The starting design is a 124-residue nanobody (VHH), and it has no reliable modelled position on its target, archaeal ribonuclease P protein component 4.

Target sequence: MQRDSNRKIALERIELLFELAKKSENKLSDRYVYLARKISMRYNLKFPKSLKQRFCHHCYIYFKPERVTVRISTKNKAVEYTCSECDKVTRYGYQRKKNNT

Starting nanobody: EVQLVESGGGVVQPGGSLRLSCAASGFTVSDYNMEWVRQAPGKGPEWVSSILASIGIALYADSVKGRFTISRDNSKNTLYLQMNSLRPEDTALYYCARGTEDFFAGLGGDYDYSSQGTLVTVSS

Computed backbone of the complex, before any changes:
């Protein structure tokens, strides 16, 4: 119970750090990503998918539009993020949902 | 009530341009991944373009890359598709769609609401 409460609070802090990162210049945004990663490791948390996609998983810079190229790979059924700082690629799988049909 | 109302379709010659509009109500356009989808007569839906809510990056199908531009105007809560250098194979019913929470992994038709569609005909 106390462990679950601490993890919920930690996740809320991570989300706040990403809101700050969105508003900040690149150096400070990258520091907020660093802090969020430290919290996630301390509490053994998974980032929500939406937050995972906001930073590079190789060099850990915060993604703003000018720092990343995003493309679709139909062959791999994935969205590919190429970091402009380290040139490495992170892939997220996609699948069409049928709940609207 | 969520609604998407598109406009701007019509008949143009090859090489021409059109701008499609998709006015949204019942939600804020910038909070969602938004998409354009097209369907040619007798064919299934084809994903055309998306704009990602969180990063604001536009994505395009290879068939339209360099010719089409997706954008949004948050003050008018409206999504746009600027179509240049149109070809006969671009002839289709075009509609806009709102992506779901799981959308980000499922580009190209992972949506919960769509518009009725506006016909674009490219012929000489």
């Amino acid at each position: 119970m106390q462990r679950d409460s601490n993890r919920k609070i930690a996740l809320e802090r991570i989300e706040l750090l990403f809101e700050l990162a969105k508003k900040s210049e690149n150096k400070l945004s990258d520091r907020y990503v660093y802090l969020a990663r430290k919290i996630s490791m301390r509490y053994n948390l998974k980032f929500p998918k939406s937050l995972k996609q906001r930073f590079c998983h190789h060099c850990y810079i915060y993604f703003k539009p000018e720092r990343v190229t995003v493309r679709i790979s139909t062959k791999n059924k994935a969205v590919e993020y190429t970091c402009s700082e380290c040139d490495k690629v992170t892939r997220y799988g996609y699948q069409r949902k049928k709940n609207n049909t | 009530e969520v609604q998407l109302v598109e406009s701007g379709g019509g008949v143009v010659q090859p090489g021409g341009s059109l701008r499609l509009s998709c006015a949204a109500s019942g939600f804020t356009v910038s909070d969602y991944n938004m998409e354009w989808v097209r369907q040619a007569p007798g064919k299934g839906p084809e994903w055309v373009s998306s704009i990602l809510a969180s990063i604001g990056i536009a994505l395009y199908a290879d068939s339209v890359k360099g010719r089409f531009t997706i954008s949004r105007d948050n003050s008018k809560n409206t999504l746009y598709l600027q179509m240049n250098s149109l070809r006969p194979e671009d002839t289709a019913l075009y509609y806009c769609a709102r992506g779901t929470e799981d959308f980000f992994a499922g580009l190209g038709g992972d949506y919960d609401y769509s518009s009725q569609g506006t016909l674009v005909t490219v012929s000489s």

All structures and binding outcomes here are computer predictions, not measurements. Residues are numbered sequentially along each chain, not by an antibody scheme. Each round mutates the template, the best nanobody so far.

Round 1 makes Ile55Thr and Thr100Asn, and the variant ranks worse. Neither it nor the starting design docks convincingly, so contacts cannot explain the difference.

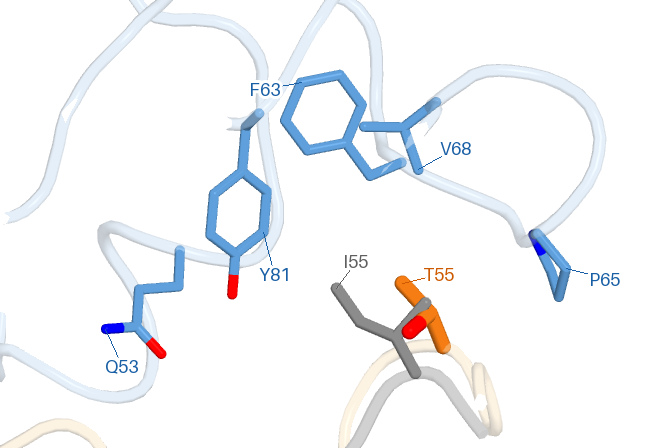
Ile55Thr, with the old side chain in gray, the new one in orange, and target residues including Phe63, Pro65 and Val68 in blue. The close-ups each come from a single predicted structure, whose polar contacts are dashed; the text counts only contacts that most of the models share.

Round 2 pairs Ile55Pro with Asp110Asn and is predicted to be helpful. A defined pose appears, in which binder Pro55 lies against target Lys64, Pro65 and Val68, while binder Asn110 grazes target Gln95. Proline's nonpolar ring may suit this patch, but neither mutation is tested alone. Both enter the template.

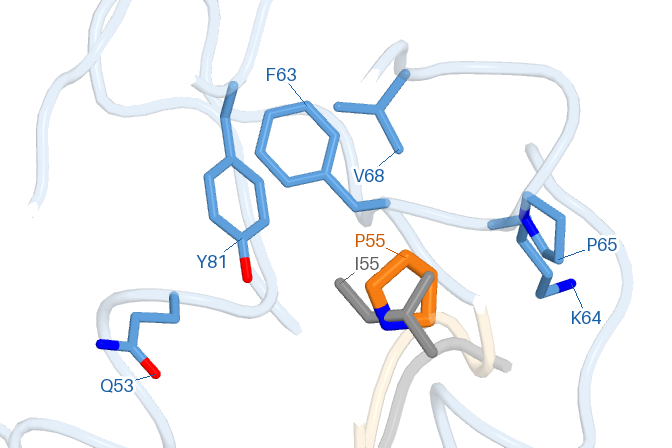
Ile55Pro among target residues including Lys64, Pro65 and Val68.

In round 3, Pro55Lys and Leu107Val are expected to hurt badly. The pose becomes uncertain, whereas the template has Pro55 on its patch and Leu107 against target Ile72 and Tyr94. A lysine could be repelled by target Lys64, and valine may be too short to replace leucine. The template stays.

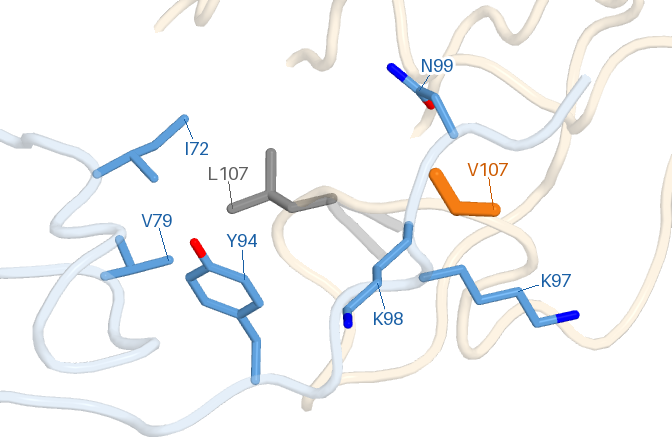
Leu107Val, with the variant laid onto the earlier pose, near target Ile72, Val79 and Tyr94.

Round 4, Pro55Ile with Glu101Phe, ranks far better. The restored binder Ile55 rests on target Phe63, Lys64 and Val68. Where binder Glu101 only brushed target Lys49 and Ser50, Phe101 packs against both and against target Gln53, to which it also makes a backbone hydrogen bond. Elsewhere, binder Asp31 gains a salt bridge to target Lys22, and binder Ile57 leaves target Pro65. The ring's broader contact plausibly contributes, though this round cannot divide the credit. Both mutations are carried forward.

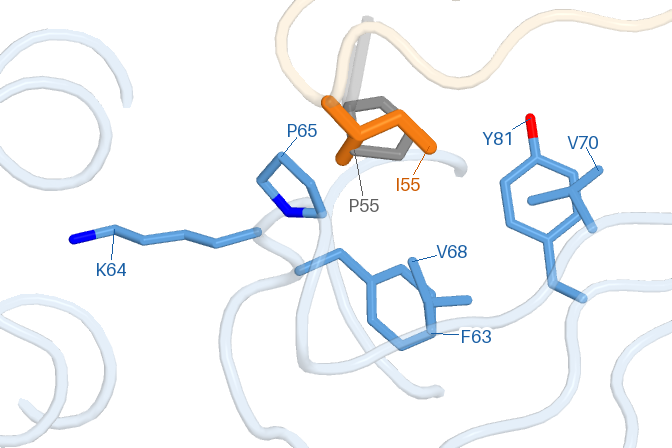
Pro55Ile beside target Phe63, Lys64, Pro65 and Val68.

Tyr111Val, in round 5, is predicted to be harmful. Neither side chain keeps a steady contact with the target, so the interface offers no direct explanation. Tyrosine may support the binder's own long loop, and it remains in the template.

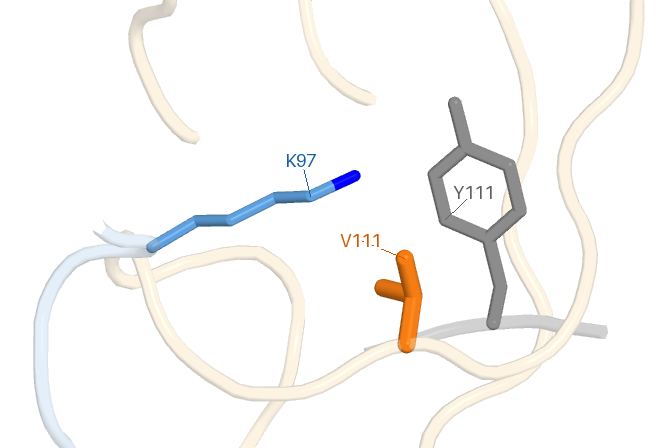
Tyr111Val, shown with target Lys97.

Round 6 makes Ser54Tyr, which is expected to help. Serine touches only target Arg54, while tyrosine reaches target Lys22 as well. An aromatic ring can lie along the long side chains of basic residues, a likely source of the gain. Binder Asp31 also loses an unfavorable closeness to the like charge of target Glu19, and binder Asp102 stops packing against target Lys49. Tyr54 joins the template.

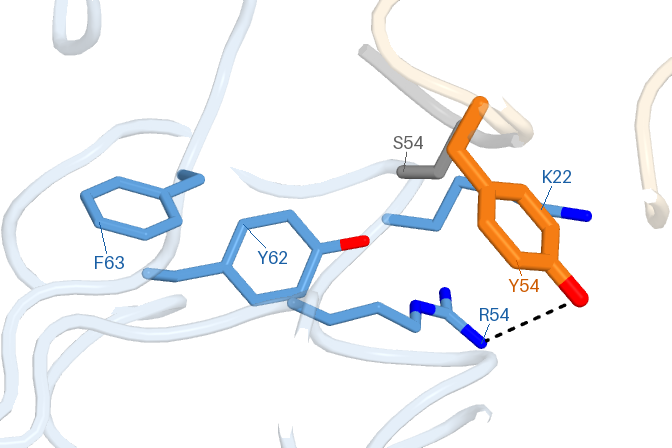
Ser54Tyr with target Lys22, Arg54, Tyr62 and Phe63.

Round 7 combines Phe103Trp and Ala105Asp and is predicted to be harmless, ranking about level. Binder Phe103 sits against target Gln53, Val79 and Tyr92. Tryptophan keeps only Val79 of these but adds a hydrogen bond between its backbone and that of target Gln95. Binder Asp105 skims target Tyr94 and Gln95, where alanine had no lasting contact, and binder Asp102 gains packing with target Lys49 and Gln95. Gains and losses seem to cancel, and neither mutation is kept.

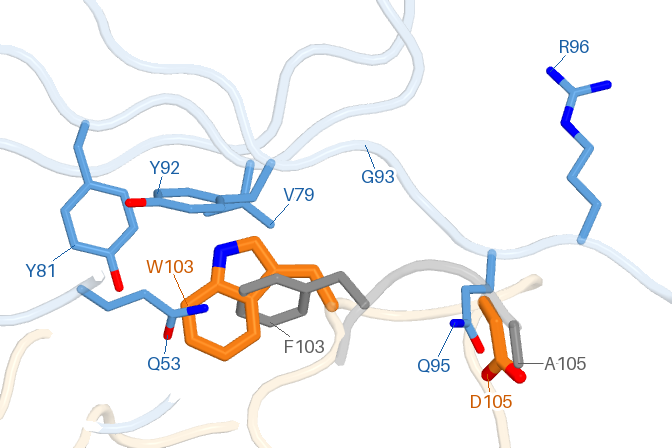
Phe103Trp and Ala105Asp, with target residues including Gln53, Val79, Tyr92 and Gln95.

With Tyr54Ser and Phe101Glu, round 8 ranks far worse. Binder Ser54 keeps target Arg54 but loses Lys22. Binder Glu101 retains only a faint touch on target Lys49, without the Ser50 packing or the Gln53 hydrogen bond, and the pose moves. The two rings, which stay in the template, may together help seat the nanobody.

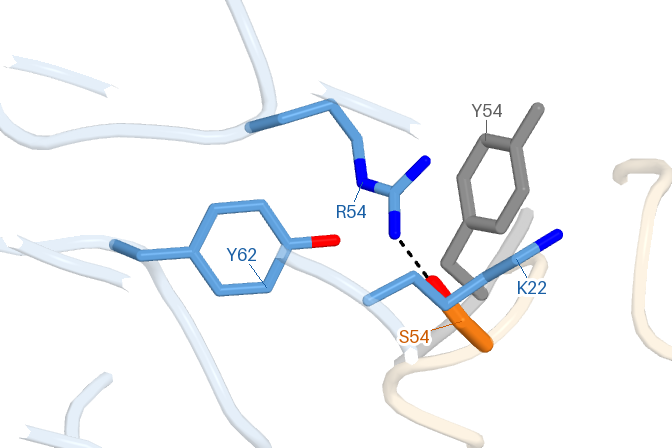
Tyr54Ser near target Lys22, Arg54 and Tyr62.

Round 9 tests Phe101Gly alone, and it is expected to hurt. Glycine gives up the packing against target Lys49 and Ser50, and the hydrogen bond to target Gln53 fades to a marginal contact. Binder Phe103 also comes off target Tyr92, suggesting that the ring at 101 helps position the rest of its loop.

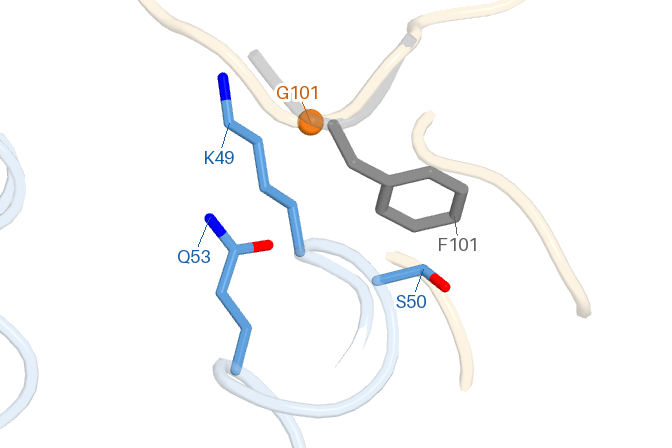
Phe101Gly with target Lys49, Ser50 and Gln53.

Round 10 brings Tyr54Trp and Phe101Tyr, a pair predicted to be very harmful. Binder Trp54 keeps target Lys22 and Arg54 and adds Glu19, but binder Tyr101 holds only target Ser50, losing Lys49 and the bond to Gln53. The nanobody shifts, and its Ile57 loses target Val68. Aromatic character alone appears insufficient, as extra bulk or a hydroxyl may spoil the fit, though either mutation could be responsible.

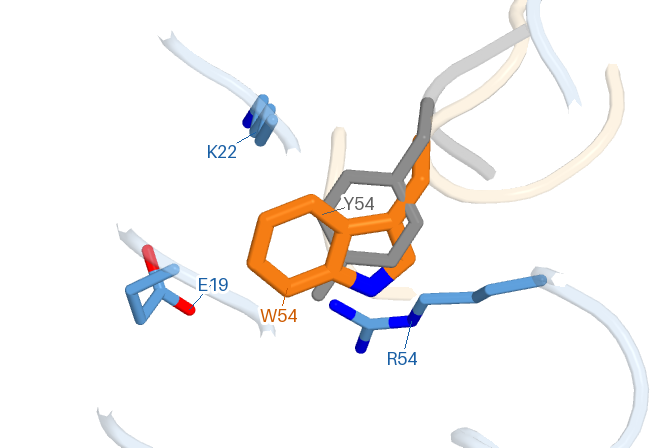
Tyr54Trp beside target Glu19, Lys22 and Arg54.

Asp102Phe ranks worse in round 11. The aspartate forms salt bridges with target Lys49 and Arg96, and phenylalanine trades them for a glancing contact with target Tyr94. In the altered pose, binder Phe103 gains target Gln95 but loses Tyr92, and binder Asn110 meets target Lys97. The new packing apparently cannot replace a negative charge between two basic residues.

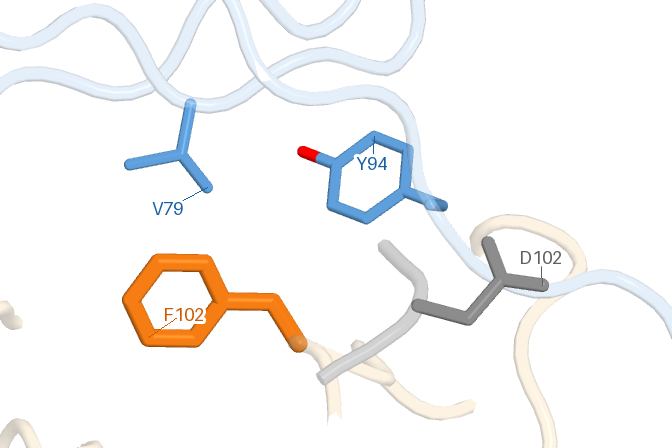
Asp102Phe, with the old binder laid onto the new pose, near target Val79 and Tyr94.

In round 12, Tyr54Asp with Gly106Ala is expected to hurt greatly. Binder Asp54 still lies against target Lys22 and Arg54, and adds salt bridges to both and a hydrogen bond to target Tyr62. Binder Ala106 lightly touches target Tyr94, where glycine had no stable contact, while binder Leu107 loses its hold on that tyrosine. The contacts at 54 do not explain the drop. The cost may lie in stripping water from aspartate or in displacing Leu107.

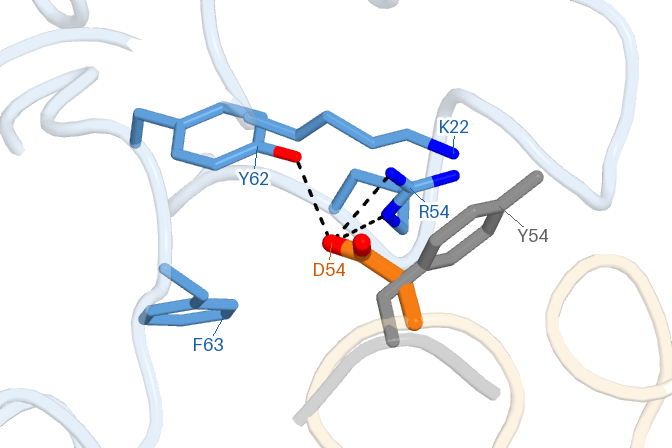
Tyr54Asp with target Lys22, Arg54, Tyr62 and Phe63.

Round 13 makes Phe101Glu by itself and is predicted to be harmful. Glutamate scarcely reaches target Lys49 and Ser50 and lacks the bond to Gln53. Target Tyr92 loses binder Phe103 and picks up binder Phe104. Even beside a lysine, position 101 seems to need packing more than an opposite charge. The drop is smaller than in round 8, consistent with a separate contribution from binder Tyr54.

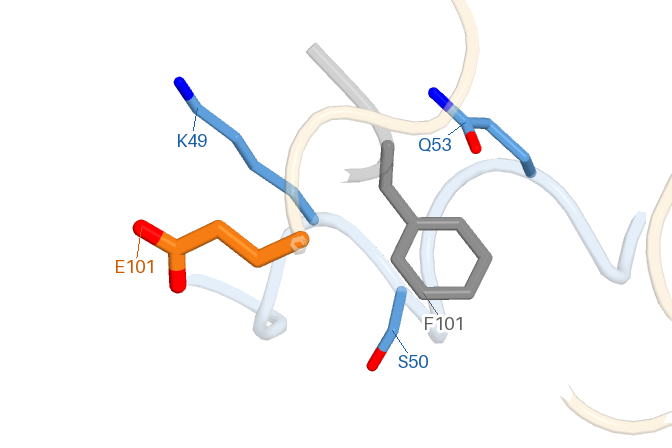
Phe101Glu near target Lys49, Ser50 and Gln53.

Tyr54Asp and Phe101Asp, together in round 14, rank far worse. Binder Asp54 forms salt bridges to target Lys22 and Arg54 but packs against only the arginine. Binder Asp101 keeps just a trace of contact with target Lys49, and binder Ile57 loses target Val68. Charge matching again appears to be a poor substitute for the two rings.

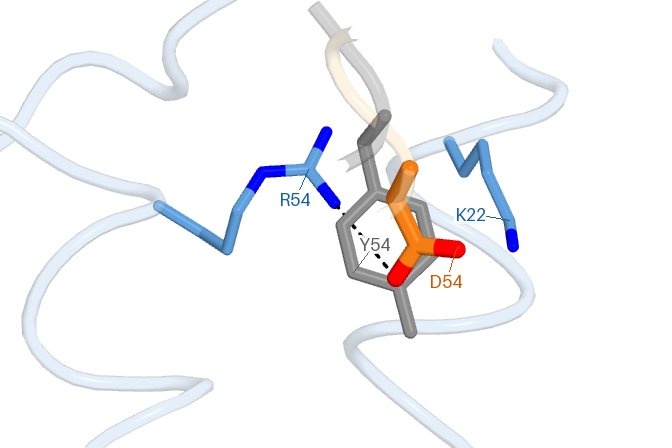
Tyr54Asp, shown with target Lys22 and Arg54.

Round 15 joins Tyr54Ser to Phe103Gly and is predicted to be strongly harmful. Serine keeps target Arg54 without Lys22. Glycine surrenders the ring's contacts with target Val79 and Tyr92 and hardly meets Gln53. Round 6 already favors tyrosine over serine at 54, so the share owed to position 103 is uncertain.

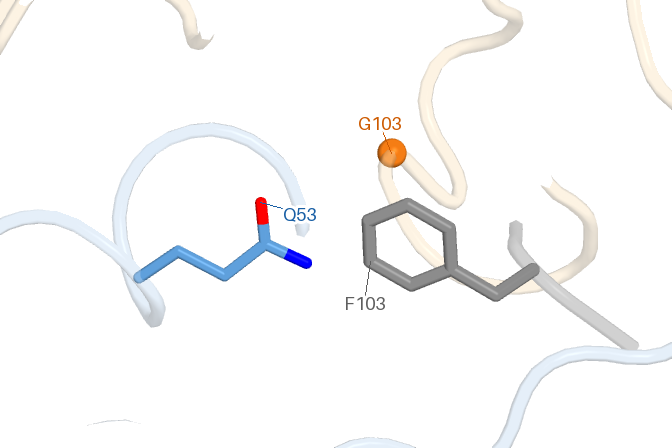
Phe103Gly, with the old binder laid onto the new pose, beside target Gln53.

Round 16 makes Leu59Tyr and Phe103Tyr, which are expected to hurt severely. In the template, Leu59 lies along target strand residues Val70, Arg71 and Ile72, and Phe103 meets target Gln53, Val79 and Tyr92. The variant has no dependable pose. Added bulk at 59 or a buried hydroxyl at 103 could each disrupt these largely nonpolar contacts.

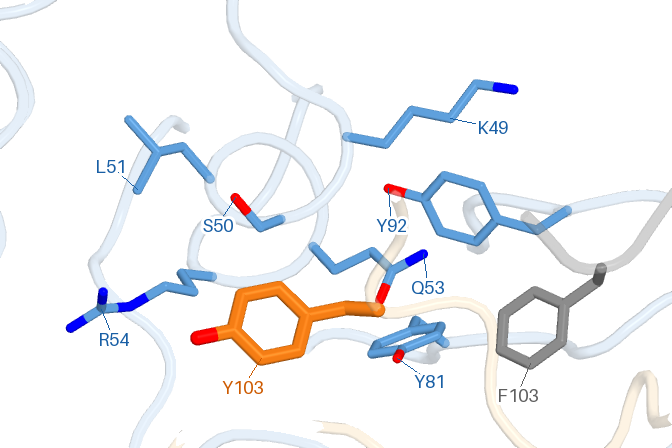
Phe103Tyr, with the variant laid onto the earlier pose, among target residues including Gln53, Tyr81 and Tyr92.

In round 17, Ile57Gly ranks far worse. Isoleucine covers target Val68 and Val70, whereas glycine makes no persistent contact. Binder Tyr54 also loses target Lys22, and binder Ile55 exchanges target Lys64 for Tyr81. The isoleucine probably both anchors its loop on the strand and keeps its neighbors in place, which flexible glycine would do poorly.

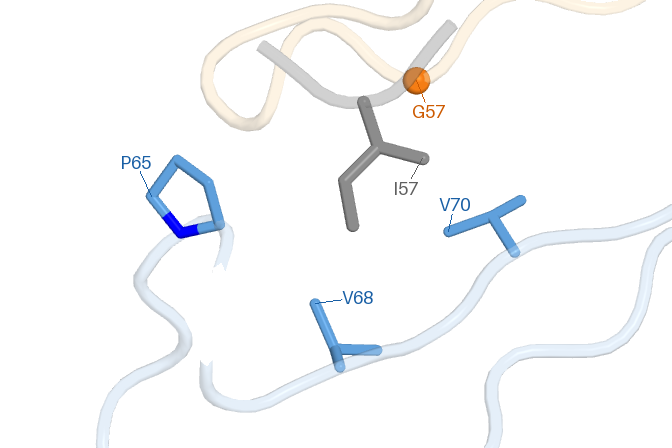
Ile57Gly with target Pro65, Val68 and Val70.

The best design is the template from round 6, which differs from the start by Ser54Tyr, Glu101Phe and Asp110Asn. It ranks far better than the starting nanobody, and its interface is predicted with confidence.

Final nanobody: EVQLVESGGGVVQPGGSLRLSCAASGFTVSDYNMEWVRQAPGKGPEWVSSILAYIGIALYADSVKGRFTISRDNSKNTLYLQMNSLRPEDTALYYCARGTFDFFAGLGGNYDYSSQGTLVTVSS

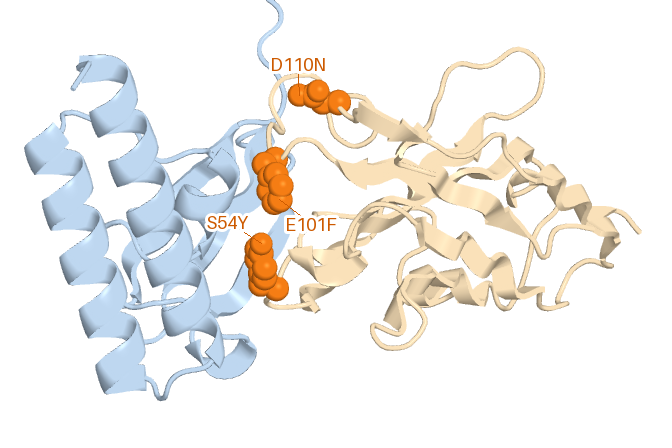
The whole final complex, with the target in pale blue, the binder in pale orange, and side chains that differ from the start as orange spheres.

Against this target, the predictions favor nonpolar side chains over the strands and adjoining loops. Binder Ile57 covers target Val68 and Val70, while binder Trp47, Leu52 and Leu59 share the stretch from target Val70 to Ile72. Binder Ile55 meets target Phe63, Lys64 and Pro65, and binder Leu107 spans target Ile72 and Tyr94. Binder Phe103 lies against target Gln53, Val79 and Tyr92, and binder Phe104 against target Gly93 and Arg96. Of these, only Ile57 is tested alone, and tryptophan at 103 is tolerated alongside Ala105Asp.

On the basic helical surface, the predictions favor two particular rings and one acid: binder Tyr54 against target Lys22 and Arg54, binder Phe101 against target Lys49 and Ser50 with a backbone bond to Gln53, and binder Asp102 bridging target Lys49 and the loop residue Arg96. They also favor keeping binder Tyr111, although it has no steady target contact. They disfavor glycine at 57 or 101, acids in place of the two rings, and phenylalanine in place of Asp102. On the weaker evidence of paired mutations, they also argue against lysine at 55 and against bulkier or more polar aromatics at 54, 59 and 101.